The target is the antibiotic biosynthesis monooxygenase from Ktedonobacterales: MIIVVFKHRPRAGVNLQEYDQFIKDLYLLGKQIPGFLSVSEYSAENGDRVAIEHFATMQALEQWRAFPEHIRMIQLGWERFYGSYTAQVCTTVSSVSWSVDSPVVKEEKG

The starting nanobody, numbered sequentially along its chain, is: QVQLQESGGGLVQPGGSLRLSCAASGRTFIILNSSWFRQAPGKEREFVATANRGGSIIFYADSVQGRFTVSRDNAKNTVYLQMNSLKPEDTAVYYCAIIAGNEYGTELFYWGQGTQVTVSS

Predicted starting complex, target first:
């Protein structure tokens, strides 16, 4: 499984509602790419924002990189919205999941 | 850091052709994706084309489909936009952009300074 961690700090004074709508629309289209498994978005109290994207394969990630609406959003982010950002592409080494509603621990290796 | 330099712009008559080049230079990187944008005076920047590193995933804007072709020379870290059957509405500053990757899995977006294309009688 391929994981992309995209962290950014918005520029001061940007229209975050506009950004949030653009990114929502983008991810609705992106989820139609075969192997785009999920995206989770987070905001920290210090103003940092993180998106965590999961892909089944590197080929799915390559489709996402080349997706025209995604390329346009990267350009807009660079031009108008991001004060700083990092993007890291990772592979899963292992995972563990647990829920209070399902107390059995699920462990997956690599 | 990666630096991008576009070249190959100029003045051409309608129906003519131009080949734009975008040379990427810098320390240890690979080009994961390359894109072309353009901006006409008084208009927003618009998407033209994109391609992945292997050339197996390519998209064109509808307005250029069939007339423009992207290609690349990975050994030279250079990407190209062949523009055929040029029209006055293709007049714009053309920008290249790349997603560059390093050995630590970090991806960064880089943007060129642009090259002017003018299509006029």
């Amino acid at each position: 499984m391929i994981i992309v961690v995209f962290k950014h700090r918005p520029r001061a004074g940007v229209n975050l509602q506009e950004y949030d709508q653009f990114i929502k629309d983008l991810y609705l289209l992106g989820k139609q790419i075969p192997g785009f498994l999920s995206v989770s978005e987070y905001s920290a109290e210090n103003g940092d924002r993180v998106a965590i994207e999961h892909f089944a394969t590197m080929q799915a990630l390559e489709q996402w990189r080349a997706f025209p609406e995604h390329i346009r959003m990267i350009q807009l982010g660079w031009e108008r919205f991001y004060g700083s950002y990092t993007a890291q592409v990772c592979t899963t080494v292992s995972s563990v999941s647990w829920s209070v509603d399902s107390p059995v621990v699920k462990e997956e290796k690599g | 850091q990666v630096q991008l330099q576009e070249s190959g712009g100029g003045l051409v008559q309608p129906g003519g052709s131009l080949r734009l080049s975008c040379a990427a230079s810098g320390r240890t990187f690979i080009i994961l994706n390359s894109s072309w944008f353009r901006q006409a005076p008084g208009k927003e920047r618009e998407f033209v084309a994109t391609a992945n590193r292997g050339g197996s995933i390519i998209f064109y804007a509808d307005s250029v489909q069939g007339r423009f072709t992207v290609s690349r020379d990975n050994a030279k870290n250079t990407v190209y936009l062949q523009m055929n059957s040029l029209k006055p509405e293709d007049t714009a500053v053309y920008y290249c952009a790349i997603i560059a990757g390093n050995e630590y899995g970090t991806e960064l977006f880089y943007w060129g300074q642009g090259t002017q294309v003018t299509v006029s009688s």

All structures and binding effects here are computed, and none is measured.

In the binder's CDR2, I57 rests against target E62, Q63 and A66, and F59 against target A66 and P68. Against the template (the best design so far, initially the starting nanobody), does I57->H + F59->M help, hurt or make no difference? It is predicted to hurt. H57 keeps the same partners, but M59 loses A66 and framework F37 loses target Q75. A flexible methionine may cover the surface less well than a ring.

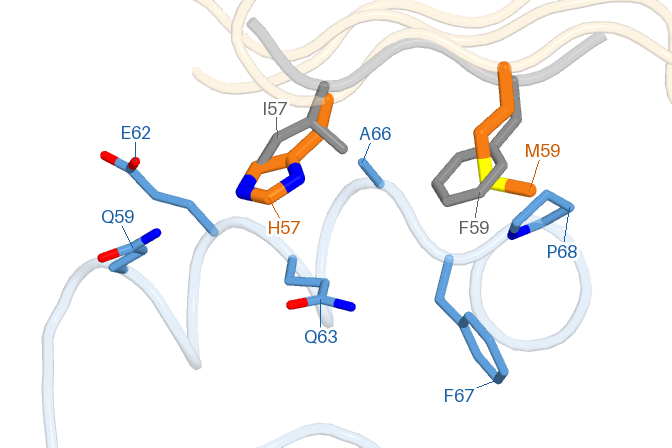
I57->H + F59->M near target E62, Q63, A66 and P68, with old side chains gray, new ones orange and target residues blue. Dashes in these pictures mark polar contacts in a single prediction; the description keeps to bonds found in a majority of the models.

F59->L + I99->Y changes that ring and a CDR3 residue lying against target R65. What verdict describes the predicted effect on binding? Decline. Y99 still meets R65, while L59 reaches only P68, again suggesting that a ring is useful for spanning to A66.

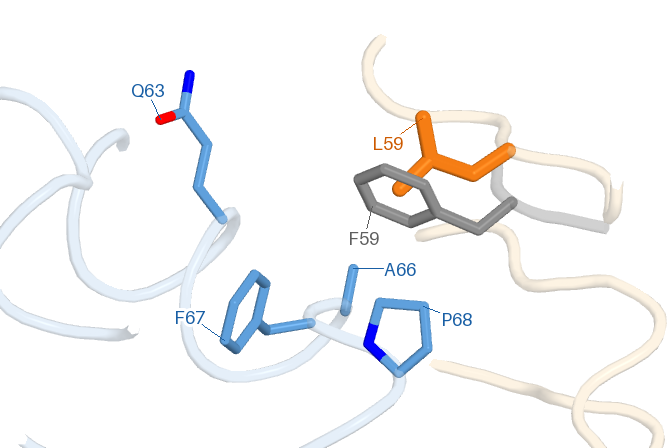
F59->L near target A66 and P68.

In CDR3, E107 forms a salt bridge with target R65, pairs backbones with A87 and touches V89, while L108 leans on target Y85. Is E107->R + L108->I good or bad for predicted binding? Very bad. No reliable complex emerges, plausibly because arginine turns the attraction to R65 into repulsion.

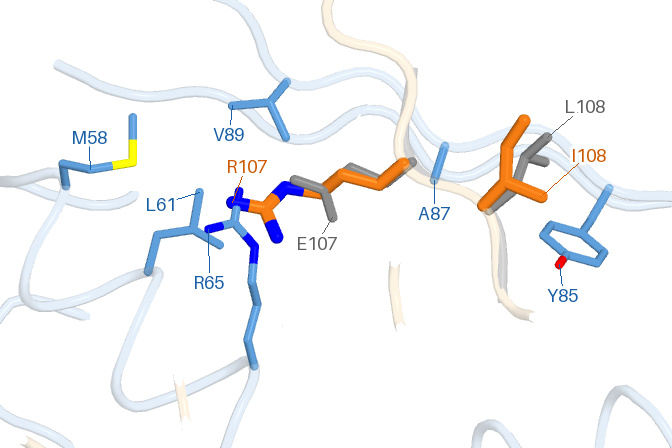
E107->R + L108->I, overlaid on the template's pose, near target R65, Y85, A87 and V89.

CDR1's L32 touches target R65. CDR3's F109 contacts target I74, Q75 and W78 and makes a backbone hydrogen bond to Y85. Could L32->G + F109->Y cost the binder some grip? Yes, the predicted grip loosens sharply, and the pose becomes uncertain. Glycine removes a side chain and may slacken CDR1, but the two effects cannot be separated.

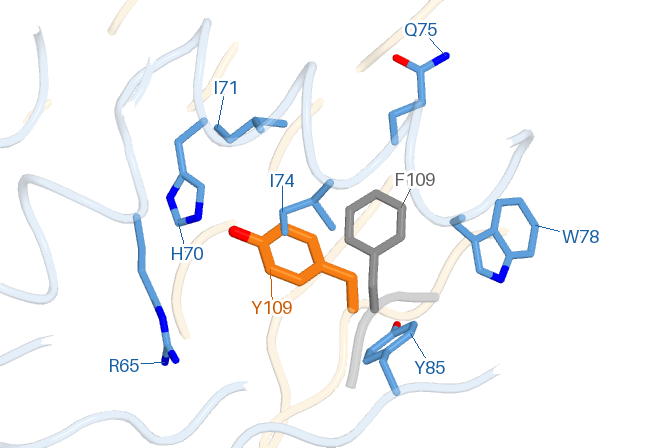
F109->Y near target I74, Q75, W78 and Y85.

Binder N33 grazes target R65, A66 and I71. How does L32->F + N33->Q + E107->D + L108->N rate, altering it along with other contacts to R65 and the target's Y85 strand? It hurts greatly in the prediction, leaving no dependable pose. Aspartate keeps the charge but may be too short for the salt bridge, and asparagine offers Y85 little nonpolar surface.

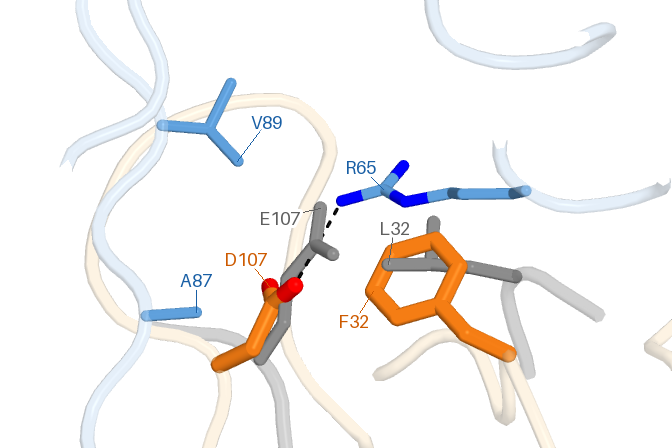
E107->D + L32->F near target R65, A87 and V89.

CDR2's T50 touches target A66, as F59 does, and CDR3's Y104 brushes target Q88 while L108 meets Y85. What is expected of T50->I + F59->A + Y104->F + L108->F? Decline. I50 adds target I71, but the other three new residues hold no lasting contact. Their losses probably outweigh that gain.

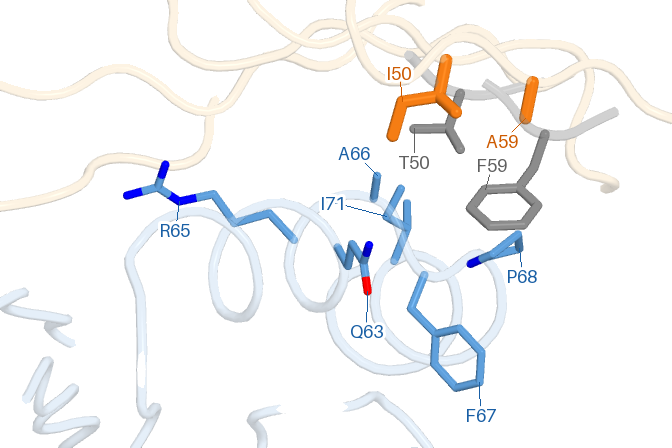
T50->I + F59->A near target A66, P68 and I71.

Is I57->R + F109->Y good or bad, given that I57 covers target E62, Q63 and A66, and F109 sits by I74, Q75 and W78? Very bad, by computation, with no trustworthy pose. Arginine might seem suited to E62, but its length and charge may fit poorly on this helix. Either edit could be responsible.

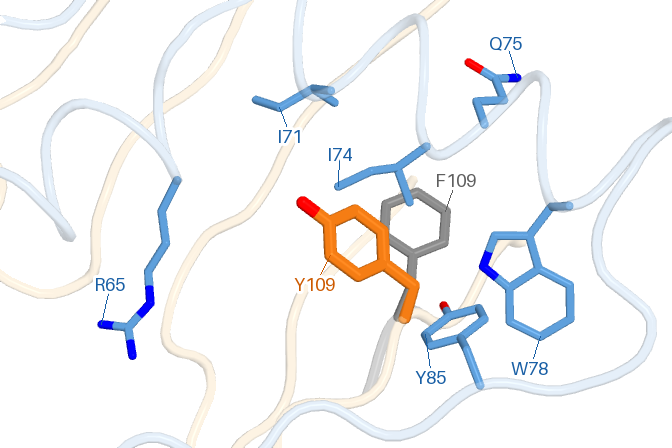
F109->Y near target I74, Q75, W78 and Y85.

CDR3's T106 skims target A87 and Q88. Could I57->V + I99->D + T106->Q + F109->I, which also changes contacts with target E62, R65 and I74, weaken the hold? Yes, the modelled hold weakens drastically, and the binder finds no clear placement. Smaller side chains at 57 and 109 may leave gaps, and D99 may bury a charge.

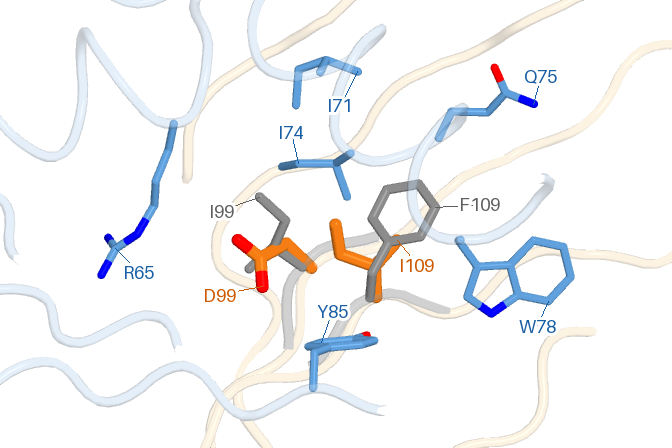
F109->I + I99->D, overlaid on the template's pose, near target R65, I74, Q75 and W78.

G105 in CDR3 pairs its backbone with target V89, and I57 lies beside target E62. Does I57->K + G105->R help, hurt or leave things level? It is expected to hurt badly, and no convincing complex forms. The pairing may need glycine's small size or flexibility, although a positive charge at 57 is again a suspect.

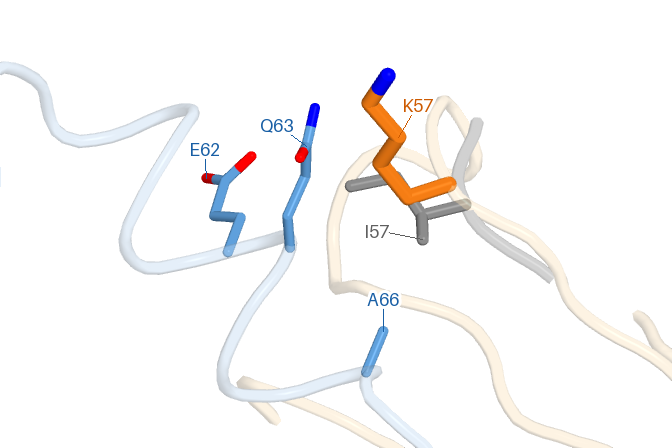
I57->K near target E62, Q63 and A66.

CDR1's S35 only just reaches target I71, and T106 is similarly loose against A87 and Q88. Which word sums up the predicted result of S35->I + T106->W? Improvement, and this mutant becomes the template. I35 settles against I71, and W106 spreads across target T86, A87 and Q88. Binder F47 also gains I71 and N52 hydrogen-bonds to target E62, though I57 loses A66. Both edits plausibly fill underused space with hydrophobic surface.

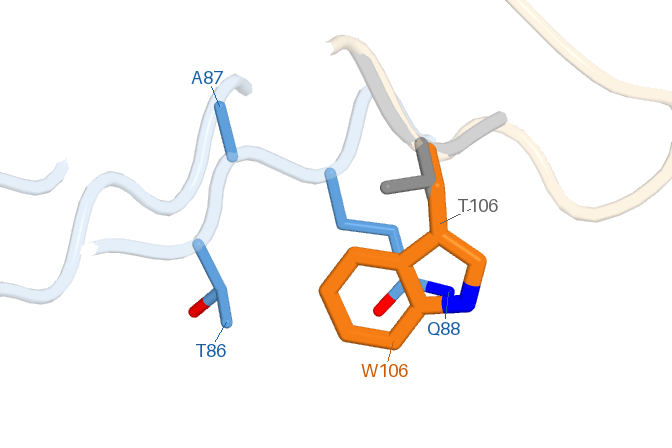
T106->W near target T86, A87 and Q88.

Now I57 touches target E62 and Q63, F59 touches A66 and P68, I99 touches R65, and F109 touches I74 while still bonding to Y85. Good or bad: I57->N + F59->L + I99->V + F109->M? Very bad for predicted binding, with the pose unresolved. Trimming several hydrophobic contacts and removing two rings probably costs too much together.

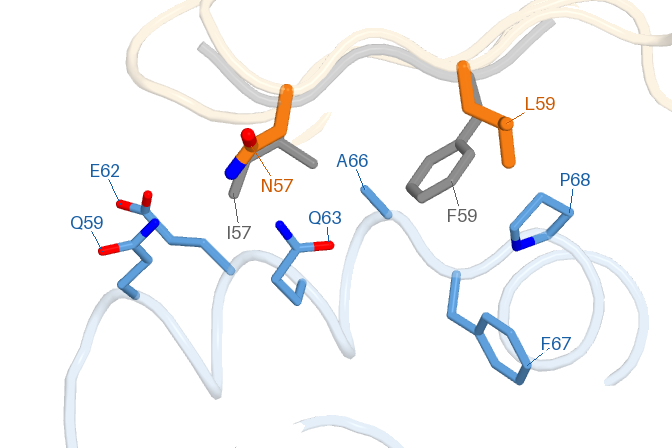
F59->L + I57->N, overlaid on the template's pose, near target E62, Q63, A66 and P68.

N33 now rests against target R65, while CDR3's N102 has no regular partner. Could N33->D + N102->L cost any grip? No, the computed grip stays about the same, and the template stands. D33 gains a salt bridge with R65 and L102 remains unengaged, but binder L32 loses R65 and N52 loses E62. These changes may cancel.

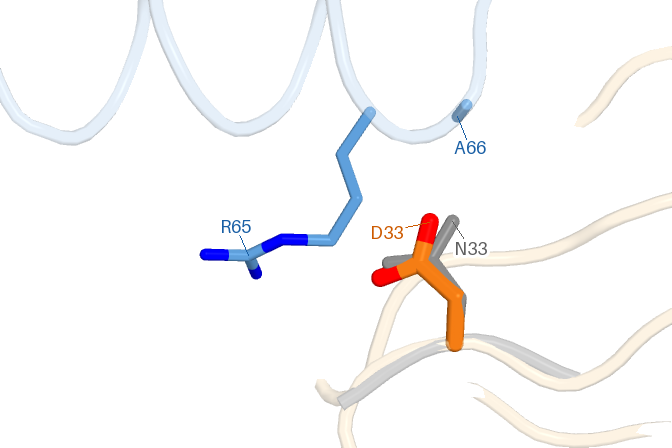
N33->D near target R65 and A66.

CDR2's I58 makes no steady contact, while I99, L108 and F109 meet target R65, Y85 and I74, respectively. How does I58->T + I99->L + L108->M + F109->Y rate? It helps in the prediction and becomes the template. The edited positions keep their partners, and T58 still has none. Framework W111 gains target I74, while N52 loses E62. The contacts do not clearly explain the gain. Tyrosine at 109 is tolerated here, so its earlier setbacks may reflect the accompanying edits or the older template.

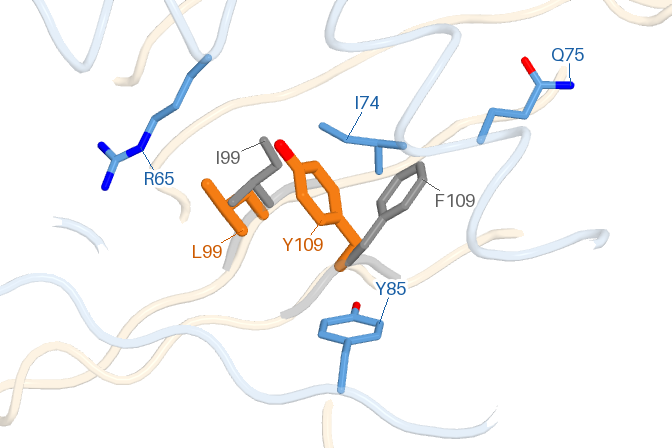
F109->Y + I99->L near target R65, I74, Q75 and Y85.

T50 now touches target A66 and I71, and N102 is still free. What verdict fits the modelled effect of T50->F + N102->L? Improvement, making this the new template. F50 spans target R65, A66 and I71. Framework R45 gains contact with target W78 and a backbone hydrogen bond to Q75, and N52 regains E62. Binder L32 slips from R65, and F47 and F59 leave target P68. Since L102 makes no stable contact, the ring filling space against the helices is the likelier cause, though it is not tested alone.

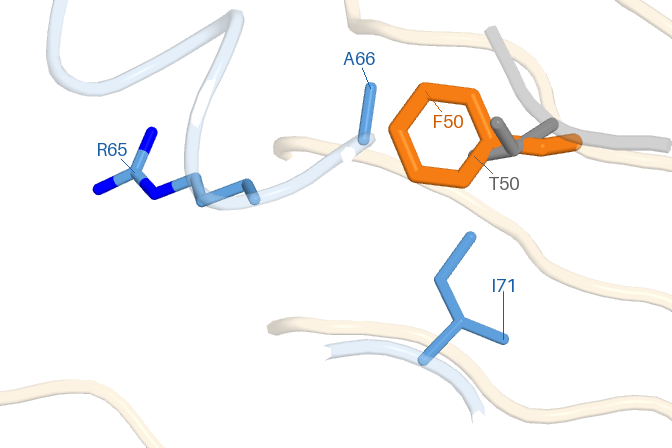
T50->F near target R65, A66 and I71.

Y104 now makes a backbone hydrogen bond to target Q88, and E107 holds R65 and the strand at A87 and V89. Is Y104->T + E107->M good or bad? Very bad, as computed, with no credible pose. Methionine has similar reach to glutamate but no charge, which points to the lost salt bridge, although T104 may contribute.

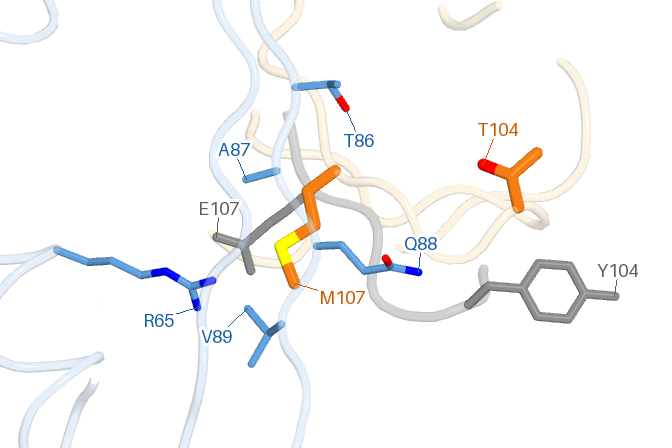
E107->M + Y104->T near target R65, A87, Q88 and V89.

L32 and N33 lightly touch target R65, CDR2's N52 hydrogen-bonds to E62, and M108 lies against Y85. Could L32->D + N33->Q + N52->K + M108->W loosen the grip? Yes, the predicted grip loosens severely, and the placement is unreliable. Lysine may disturb the bond to E62, and tryptophan may crowd Y85.

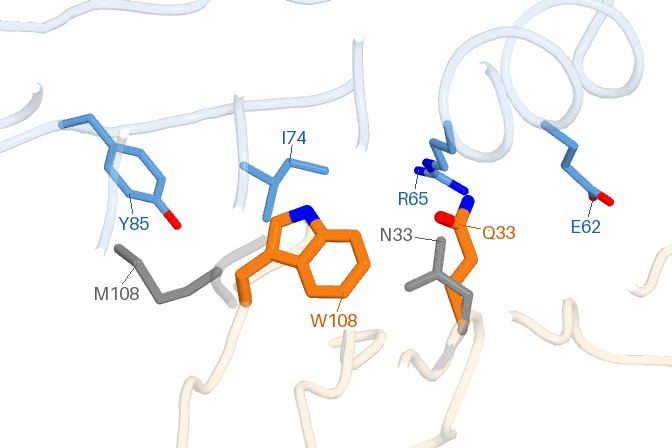
M108->W + N33->Q, overlaid on the template's pose, near target E62, R65 and Y85.

The best design is the last template, which carries S35->I + T50->F + I58->T + I99->L + N102->L + T106->W + L108->M + F109->Y. It has a confidently modelled interface and is predicted to bind far better than the start: QVQLQESGGGLVQPGGSLRLSCAASGRTFIILNSIWFRQAPGKEREFVAFANRGGSITFYADSVQGRFTVSRDNAKNTVYLQMNSLKPEDTAVYYCAILAGLEYGWEMYYWGQGTQVTVSS

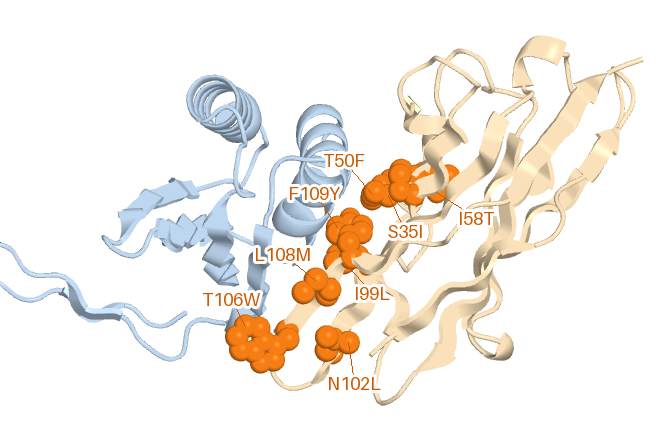
The final complex, with the target pale blue, the binder pale orange and side chains that differ from the start as orange spheres.

On the target's helices, the predictions favor hydrophobic cover. Binder I35, F37, F47, F50 and F59 surround target I71, L99 meets R65, I57 meets E62 and Q63, and aromatic Y109 and W111 sit against I74. Polar contacts border this patch: binder N52 bonds to target E62, and framework E44 and R45 form salt bridges with target R72 and E79.

Along the target's strand, the predictions favor CDR3 backbone hydrogen bonds from positions 104, 105, 107 and 109, with a broad tryptophan at 106 and leucine or methionine at 108. Glutamate at 107 ties the two surfaces together by reaching target R65.

They disfavor changing that glutamate's charge or length, removing the rings at 59 or 109, adding bulk at 105 or 108, and replacing L32 or I57. Each warning comes from mutants with several edits, so none is established for a position alone.